# Fitting an antibody to a bacterial Ig-like domain

This site on a bacterial Ig-like domain-containing protein mixes greasy side chains with charged ones, mostly on loops. A binder has to cover the nonpolar groups while leaving the charges and the polar backbone with either a partner or access to water.

Target sequence: MIRRIFPIILLAACAASGESDLDPGLSLTTEPAVAAAGQSVTLSLNNQTAWPVGYNLCTSLLERESGGNWEPVREDRICTMELRMLAPEADTQEQLELPTTLEPGTYRFSANVEDRGSIEQISSEPFEVR

Starting antibody Fv: VH: EVQLQESGPSLVKPSQTLSLTCSVTGDSITFDFWSWIRKFPGNKLEYMGYILLDGSTFYHPSLKSRISITRDTSKNQYYLQLNSVTTEDTATYYCASGYLTVWGAGTTVTVSS VL: DIVLTQSPATLSVTPGDSVSLSCRASQSIDKNLHWYQQKSHESPRLLIKYASILESGIPSRFSGSGSGTDFTLSINSVETEDFGMYFCQQSYGQLVTFGGGTKLEIK

Backbone model:
Amino acid sequence: MIRRIFPIILLAACAASGESDLDPGLSLTTEPAVAAAGQSVTLSLNNQTAWPVGYNLCTSLLERESGGNWEPVREDRICTMELRMLAPEADTQEQLELPTTLEPGTYRFSANVEDRGSIEQISSEPFEVR
Amino acid sequence: EVQLQESGPSLVKPSQTLSLTCSVTGDSITFDFWSWIRKFPGNKLEYMGYILLDGSTFYHPSLKSRISITRDTSKNQYYLQLNSVTTEDTATYYCASGYLTVWGAGTTVTVSS
Amino acid sequence: DIVLTQSPATLSVTPGDSVSLSCRASQSIDKNLHWYQQKSHESPRLLIKYASILESGIPSRFSGSGSGTDFTLSINSVETEDFGMYFCQQSYGQLVTFGGGTKLEIK
């Protein structure tokens, strides 16, 4: 089995200023830019590639910036193994509830997307939690 | 490329704990789902459960009282423990990643006195 | 639990024949049905995902169709390497389940 892995692209400074996507036509975004613990955030995946991609946004990993690194936040979210397919030029959204115990700080989501048999990791631009 | 390899005992006595290791090579253990599946004699497949990178787990309801799936990200490994085994736990055990897209080679475990 | 019923249990064919394998779900699972091949002494290999999407590296003689409760795996012109077990698998429900399998064997 041949599996292609795209490098993890850190979108912090570059993506926040409206720079182009570093992934080939895939983007992950969050709304709002400032949220509270326990608040629902909207996670959006956009597919501007020529082929369908597989996803499951429930399993997206919440990460906190700490000491120049991104550290996973434990969420204990229960997800099905449902594979969803996102067509070319389409987008999809999911509401994800932030943990009620979440500390203030800078956060992002990272999702794994299946692209033609390879898993690609894509991260959202950072957002703030107050 | 990602490769998975199961390891552990091929023979376990009834009432003991079955412990298996899945070793992942090629890439890190960062995928969404890291699963255990087993195949009984007679070609019946049973999904046993998963672990996610953040430590969240899901277990087959009939196994929930006896199963534990854990991981050690520093070793790029994850583990299955199945307590209080009986001969009905005789099966080939597989680890698998993602949406069950990459499977290990499987390891046959016989539960017998 | 979502039960997947595969039929027939065994299908005996000559290389070059075209065949269809059936998988029926006990409730609607939309298109969350996947097909695997397992040859003797090998691990399962994903063939078709999301009912009809051919996995990368799988020969185009394999195809899948269906949605809801009725699904079909088709093999156009069976080759000698195609003999073995075929399983369907659903991931719509909380618990992943597999069909009982269809054995494709040489006549």

HC and LC mark the binder's heavy and light chains, numbered sequentially along each chain rather than by an antibody scheme. Each effect is judged from a modelled interface, so structures and outcomes alike are computed, not measured. Every variant is built on the parent, the best design so far.

## CDR-H1 and CDR-L1

Q: HC T30 has no steady target contact, while LC N32 rests against target E82 and hydrogen-bonds to it and to the L83 backbone. What verdict would you give HC T30S + LC N32Y?

A: Unfavourable; predicted binding falls sharply, and the parent stays. The variant has no reliable pose. Tyrosine may be too large for the asparagine's polar niche, but neither change is tested alone.

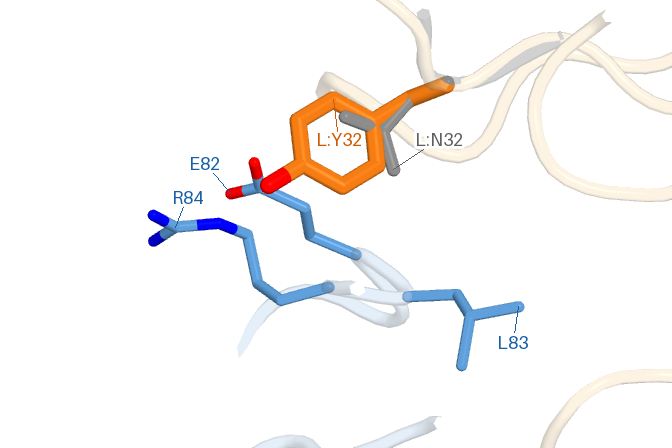
LC N32Y laid onto the parent's pose near target E82, L83 and R84, with the old side chain gray, the new one orange and the target blue. Each close-up shows one of several predicted models, with close polar atoms joined by dashes; the discussion ignores those that don't recur across predictions.

Q: HC T30R + LC N32H replaces the same threonine and the same partner of target E82 and L83. Is binding preserved, improved or reduced?

A: Greatly reduced in the prediction, again without a dependable pose. Histidine can form hydrogen bonds, but its ring may not reproduce asparagine's geometry. The arginine could also contribute, and both changes are dropped.

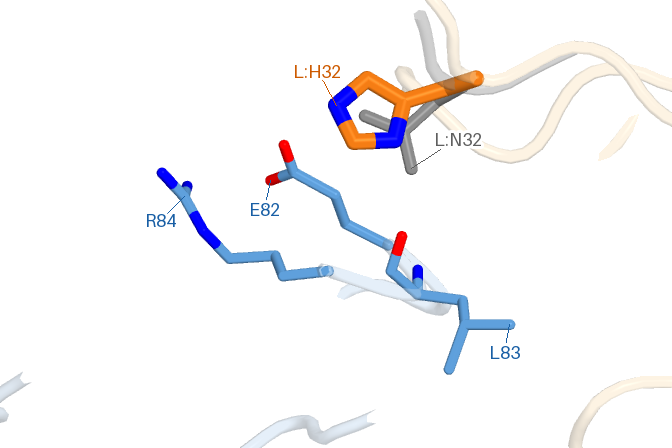
LC N32H near target E82, L83 and R84.

## The tyrosines of CDR-H2 and CDR-H3

Q: HC Y50 hydrogen-bonds to the backbone of target C79 and touches M81. HC Y99 hydrogen-bonds to the backbone of target N56 and lies against N56, M81 and L83. Does HC Y50F + HC Y99F affect binding?

A: It seems to: predicted binding weakens, so the parent stays. Both hydrogen bonds vanish and the pose shifts, putting HC F50 against target T80 and M81, and HC F99 against target L83, E114 and I119. LC N32 also loses its bond to target E82. One or both hydroxyls probably help hold the binder in register.

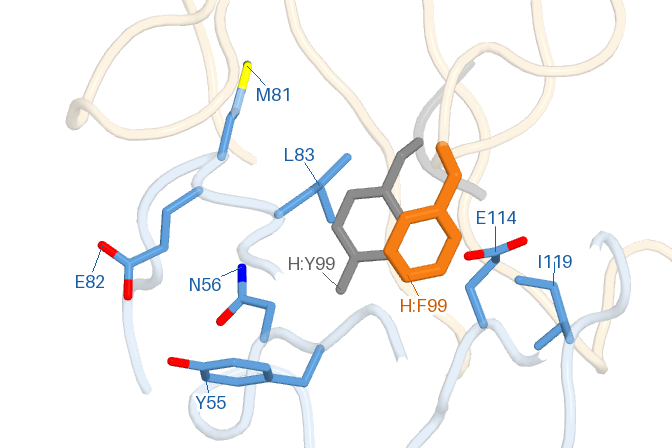
HC Y99F among target N56, M81, L83, E114 and I119.

Q: HC Y99Q alone puts a flexible amide in place of the ring that meets target N56, M81 and L83. Would it be expected to raise or lower binding?

A: Lower it, most likely, and by a lot. No trustworthy pose emerges, and the change is discarded. Glutamine can still hydrogen-bond, which suggests that this position also needs the ring's breadth and rigidity.

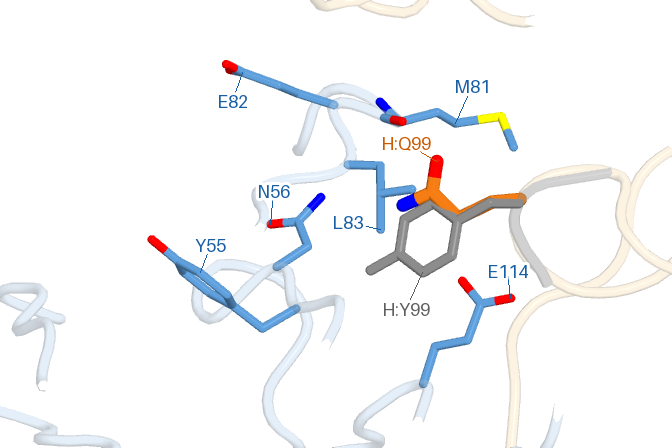
HC Y99Q laid onto the parent's pose near target N56, M81 and L83.

## Along the target loop from R74 to L83

Q: LC Q94 only grazes target I78, C79 and T80, and HC T30 has no lasting contact. What is your verdict on HC T30K + LC Q94L?

A: Favourable; predicted binding goes up, and this variant becomes the parent. LC L94 settles against target I78 and T80, although HC F33 loses touch with target T59. HC K30 finds no steady partner. Leucine's nonpolar fit is the likelier explanation, but this pair cannot establish that.

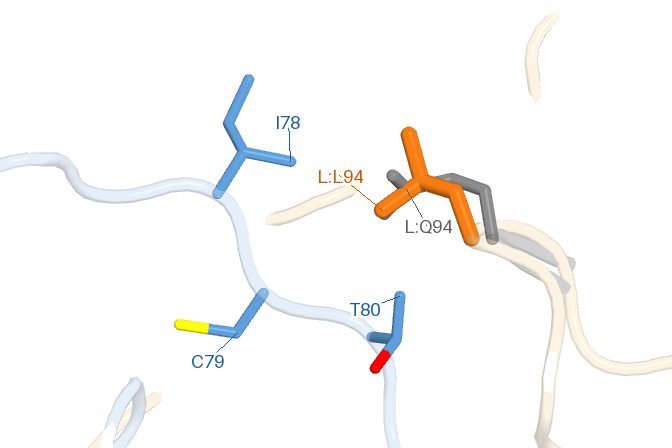
LC Q94L beside target I78, C79 and T80.

Q: HC L52 brushes target T59, R77 and C79. HC Y99 now touches target N56 and L83, keeping its bond to the N56 backbone. Is binding preserved, improved or reduced after HC L52P + HC Y99V?

A: Heavily reduced, as modelled, so the parent stands. The binder cannot be placed with confidence. Valine lacks tyrosine's reach and hydroxyl, and proline may distort CDR-H2, so either could be responsible.

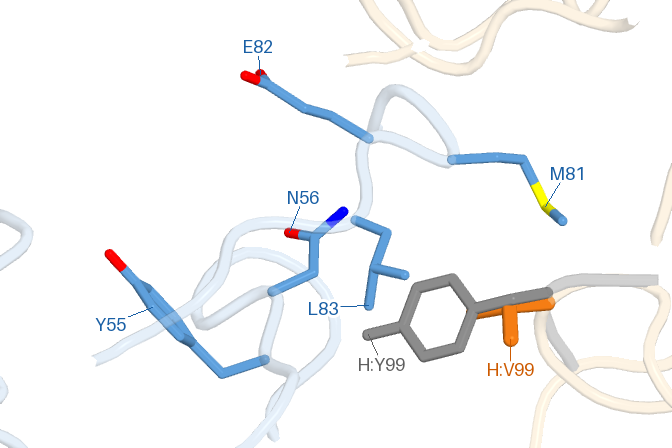
HC Y99V laid onto the parent's pose near target N56, M81 and L83.

Q: HC S56 sits against target R74 and D76. Does HC S56G affect binding?

A: It doesn't appear to: predicted binding is about level, and serine stays. Glycine only skims those residues, suggesting that the serine's packing adds little.

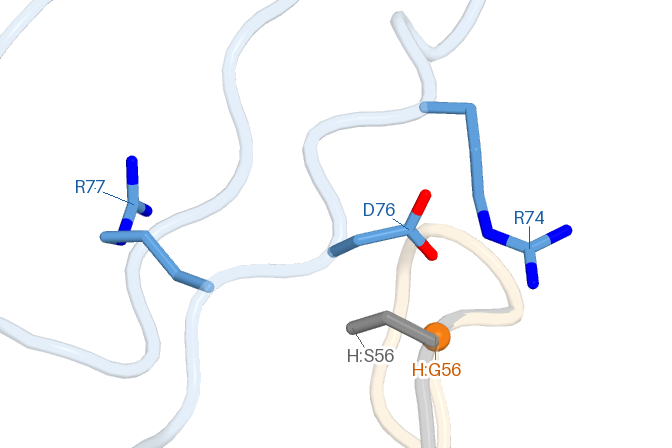
HC S56G beside target R74, D76 and R77.

Q: HC Y99A cuts the side chain that meets target N56 and L83 down to a methyl group. Should that raise or lower binding relative to the parent?

A: Lower it steeply, the prediction says, and tyrosine stays. There is no convincing pose to inspect, but this lone change ties the loss to HC position 99. Alanine presumably replaces neither the packing nor the hydrogen bond.

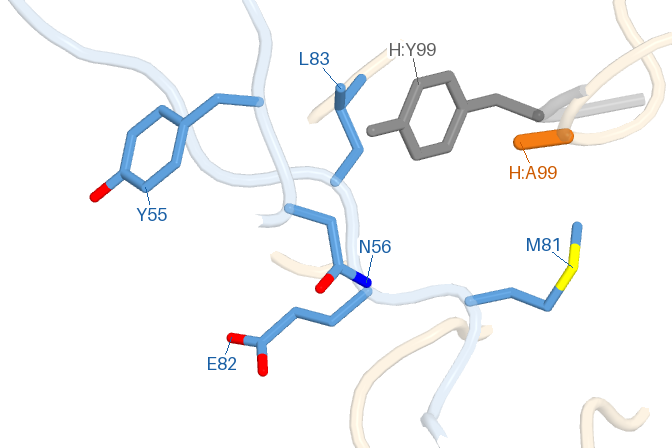
HC Y99A laid onto the parent's pose near target N56, M81 and L83.

## CDR-L3 and the surrounding loops

Q: HC L100 has no steady contact in this parent. LC S91 touches target M81, hydrogen-bonds to its backbone and pairs backbone to backbone with E82. How would you judge HC L100F + LC S91H?

A: Unfavourable; computed binding goes down, and neither change is kept. LC H91 retains the serine's interactions and HC F100 reaches target M81, but HC Y99 loses its hold on target N56. Extra bulk around the methionine may displace neighbouring contacts.

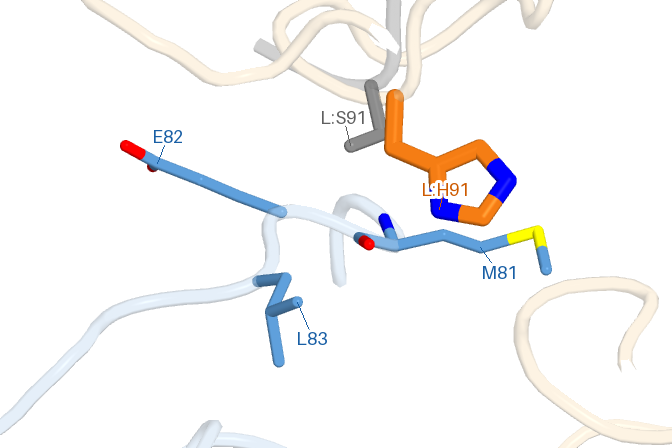
LC S91H beside target M81, E82 and L83.

Q: LC L94 lies against target I78 and T80. Is binding preserved, improved or reduced following LC L94K?

A: Reduced, by prediction, so leucine remains. Lysine keeps the contact with target T80 but loses I78. A branched hydrocarbon probably suits that isoleucine better than a flexible chain with a charged tip.

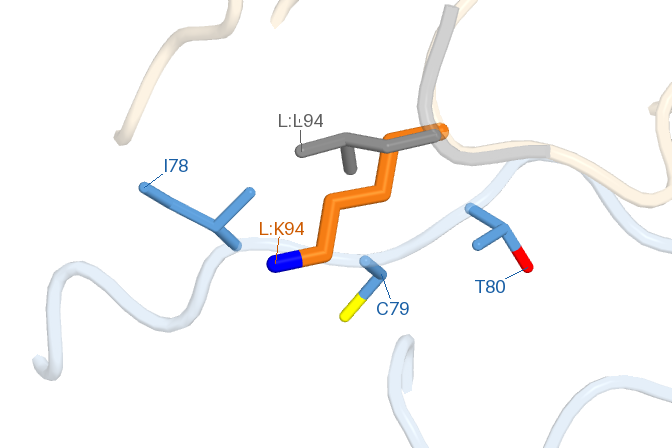
LC L94K beside target I78, C79 and T80.

Q: HC F31 touches target Q121 and hydrogen-bonds through its backbone to target N112. LC Y92 scarcely reaches target T80 and E82. Does HC F31H + LC Y92K affect binding?

A: It seems to: predicted binding improves, and both changes enter the parent. HC H31 keeps the backbone bond but gives up target Q121. LC K92 forms a salt bridge with target E82, although LC D30 now sits near that like charge. The new charge pairing plausibly helps, but its share is not isolated.

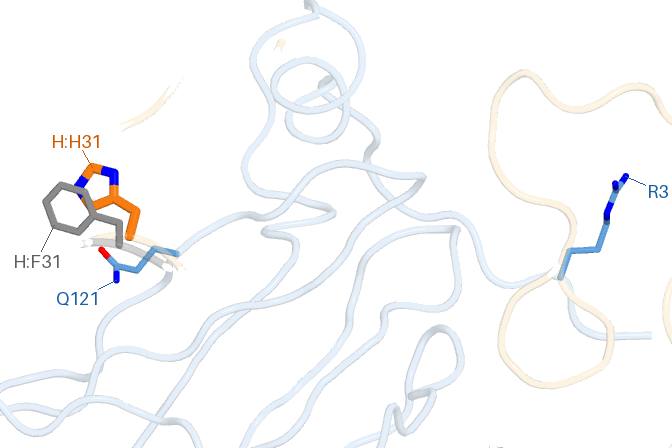
HC F31H with target R3 and Q121.

Q: HC S56 contacts target R74 and D76, and LC H34 contacts target L83. Would you expect HC S56D + LC H34F to raise or lower binding?

A: Lower it, most likely, and severely; the parent is retained. HC D56 gains a salt bridge with target R74 and a bond to the D76 backbone, but also approaches D76's negative charge. LC F34 still touches target L83, while LC Y50 loses that contact and LC S91 loses its bond to the target M81 backbone. Repulsion, disturbed light-chain packing or both may outweigh the gains.

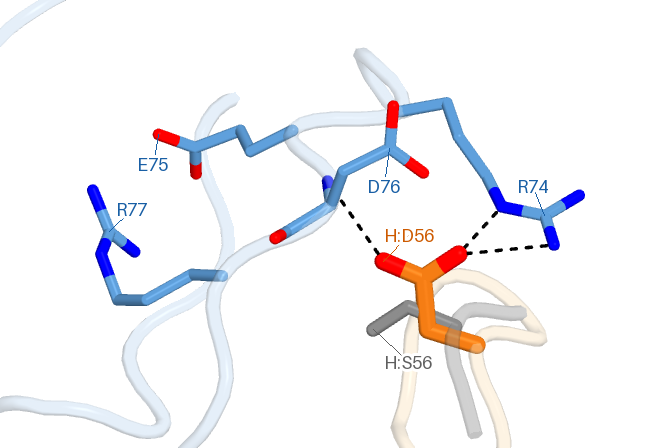
HC S56D among target R74, E75, D76 and R77.

Q: The backbone of HC H31 bonds to target N112, while LC S91 touches target M81 and bonds to the backbone at M81 and E82. What verdict does HC H31S + LC S91W earn?

A: Strongly unfavourable for predicted binding, so it is set aside. HC S31 keeps its backbone bond. LC W91 presses against target M81 and E82 but loses the M81 hydrogen bond, and HC D54 lets go of target R74 and E75. As with histidine at LC 91, a ring may crowd the loop, though both variants carry a second change.

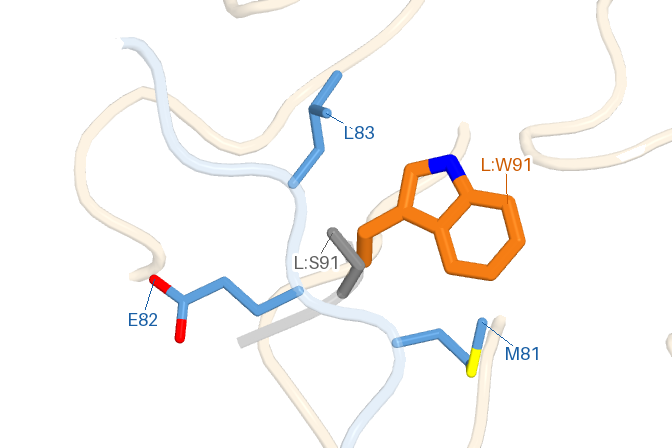
LC S91W beside target M81, E82 and L83.

## Along CDR-H1

Q: HC I29 makes no steady contact with the target. Is binding preserved, improved or reduced following HC I29T?

A: Improved, as computed, and the change is carried forward. The backbone of HC T29 hydrogen-bonds to target N112 and Q121, HC D32 bonds to target T59, and HC F33 reaches target C79. In exchange, HC H31 loses its bond to target N112, and HC Y50 its packing against target C79 and M81. The smaller, more polar side chain probably lets CDR-H1 settle differently.

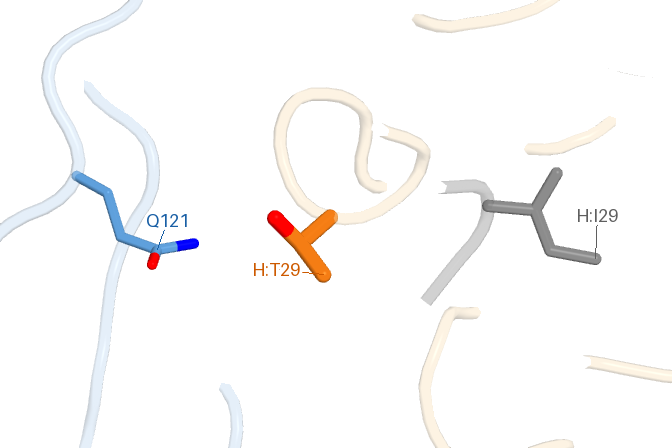
HC I29T near target Q121, with the old binder laid onto the new pose.

Q: HC S35 makes only glancing contact with target M81. Does HC S35N affect binding?

A: Apparently not: modelled binding is about the same, and serine is kept. Asparagine also just grazes the methionine, so it seems to offer nothing new.

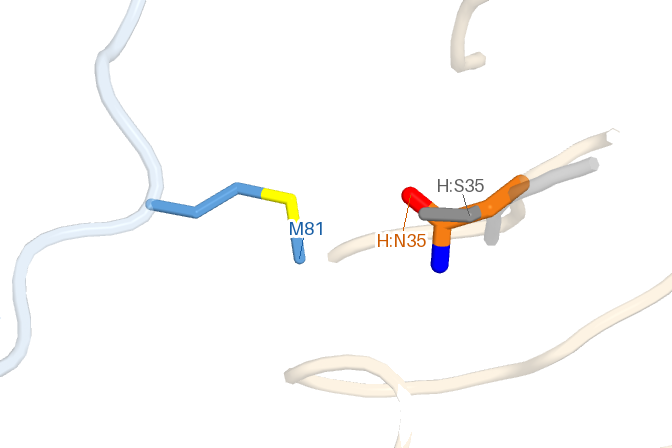
HC S35N near target M81.

## The whole interface

The best design carries HC I29T + HC T30K + HC F31H + LC Y92K + LC Q94L. It is predicted to bind far better than the start, with a confidently modelled interface.

Final sequence: VH: EVQLQESGPSLVKPSQTLSLTCSVTGDSTKHDFWSWIRKFPGNKLEYMGYILLDGSTFYHPSLKSRISITRDTSKNQYYLQLNSVTTEDTATYYCASGYLTVWGAGTTVTVSS VL: DIVLTQSPATLSVTPGDSVSLSCRASQSIDKNLHWYQQKSHESPRLLIKYASILESGIPSRFSGSGSGTDFTLSINSVETEDFGMYFCQQSKGLLVTFGGGTKLEIK

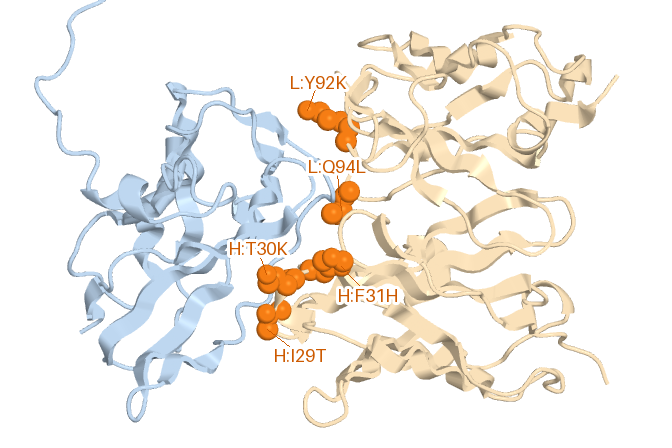
The final complex, with the target pale blue, the binder pale orange and the side chains that differ from the start as orange spheres.

The predictions favour surrounding target M81 with aromatic and aliphatic groups, here HC F33, Y47, Y99 and L100 and LC V96. Tyrosine is preferred at HC 99, where it also covers target L83, although its bond to N56 is absent from the final model. Compact polar residues at LC 32 and 91 supply hydrogen bonds around target M81 and E82, and the HC Y50 hydroxyl meets the target C79 backbone.

Around that core, they favour leucine at LC 94 against target I78, and threonine at HC 29, whose backbone meets target N112 and Q121. Lysines at LC 49 and 92 complement target E114 and E82. The predictions argue against trading away the HC 99 ring or putting lysine at LC 94. With less certainty, because the changes come in pairs, they also disfavour rings at LC 32 and 91, phenylalanine at LC 34 and an acid beside target D76.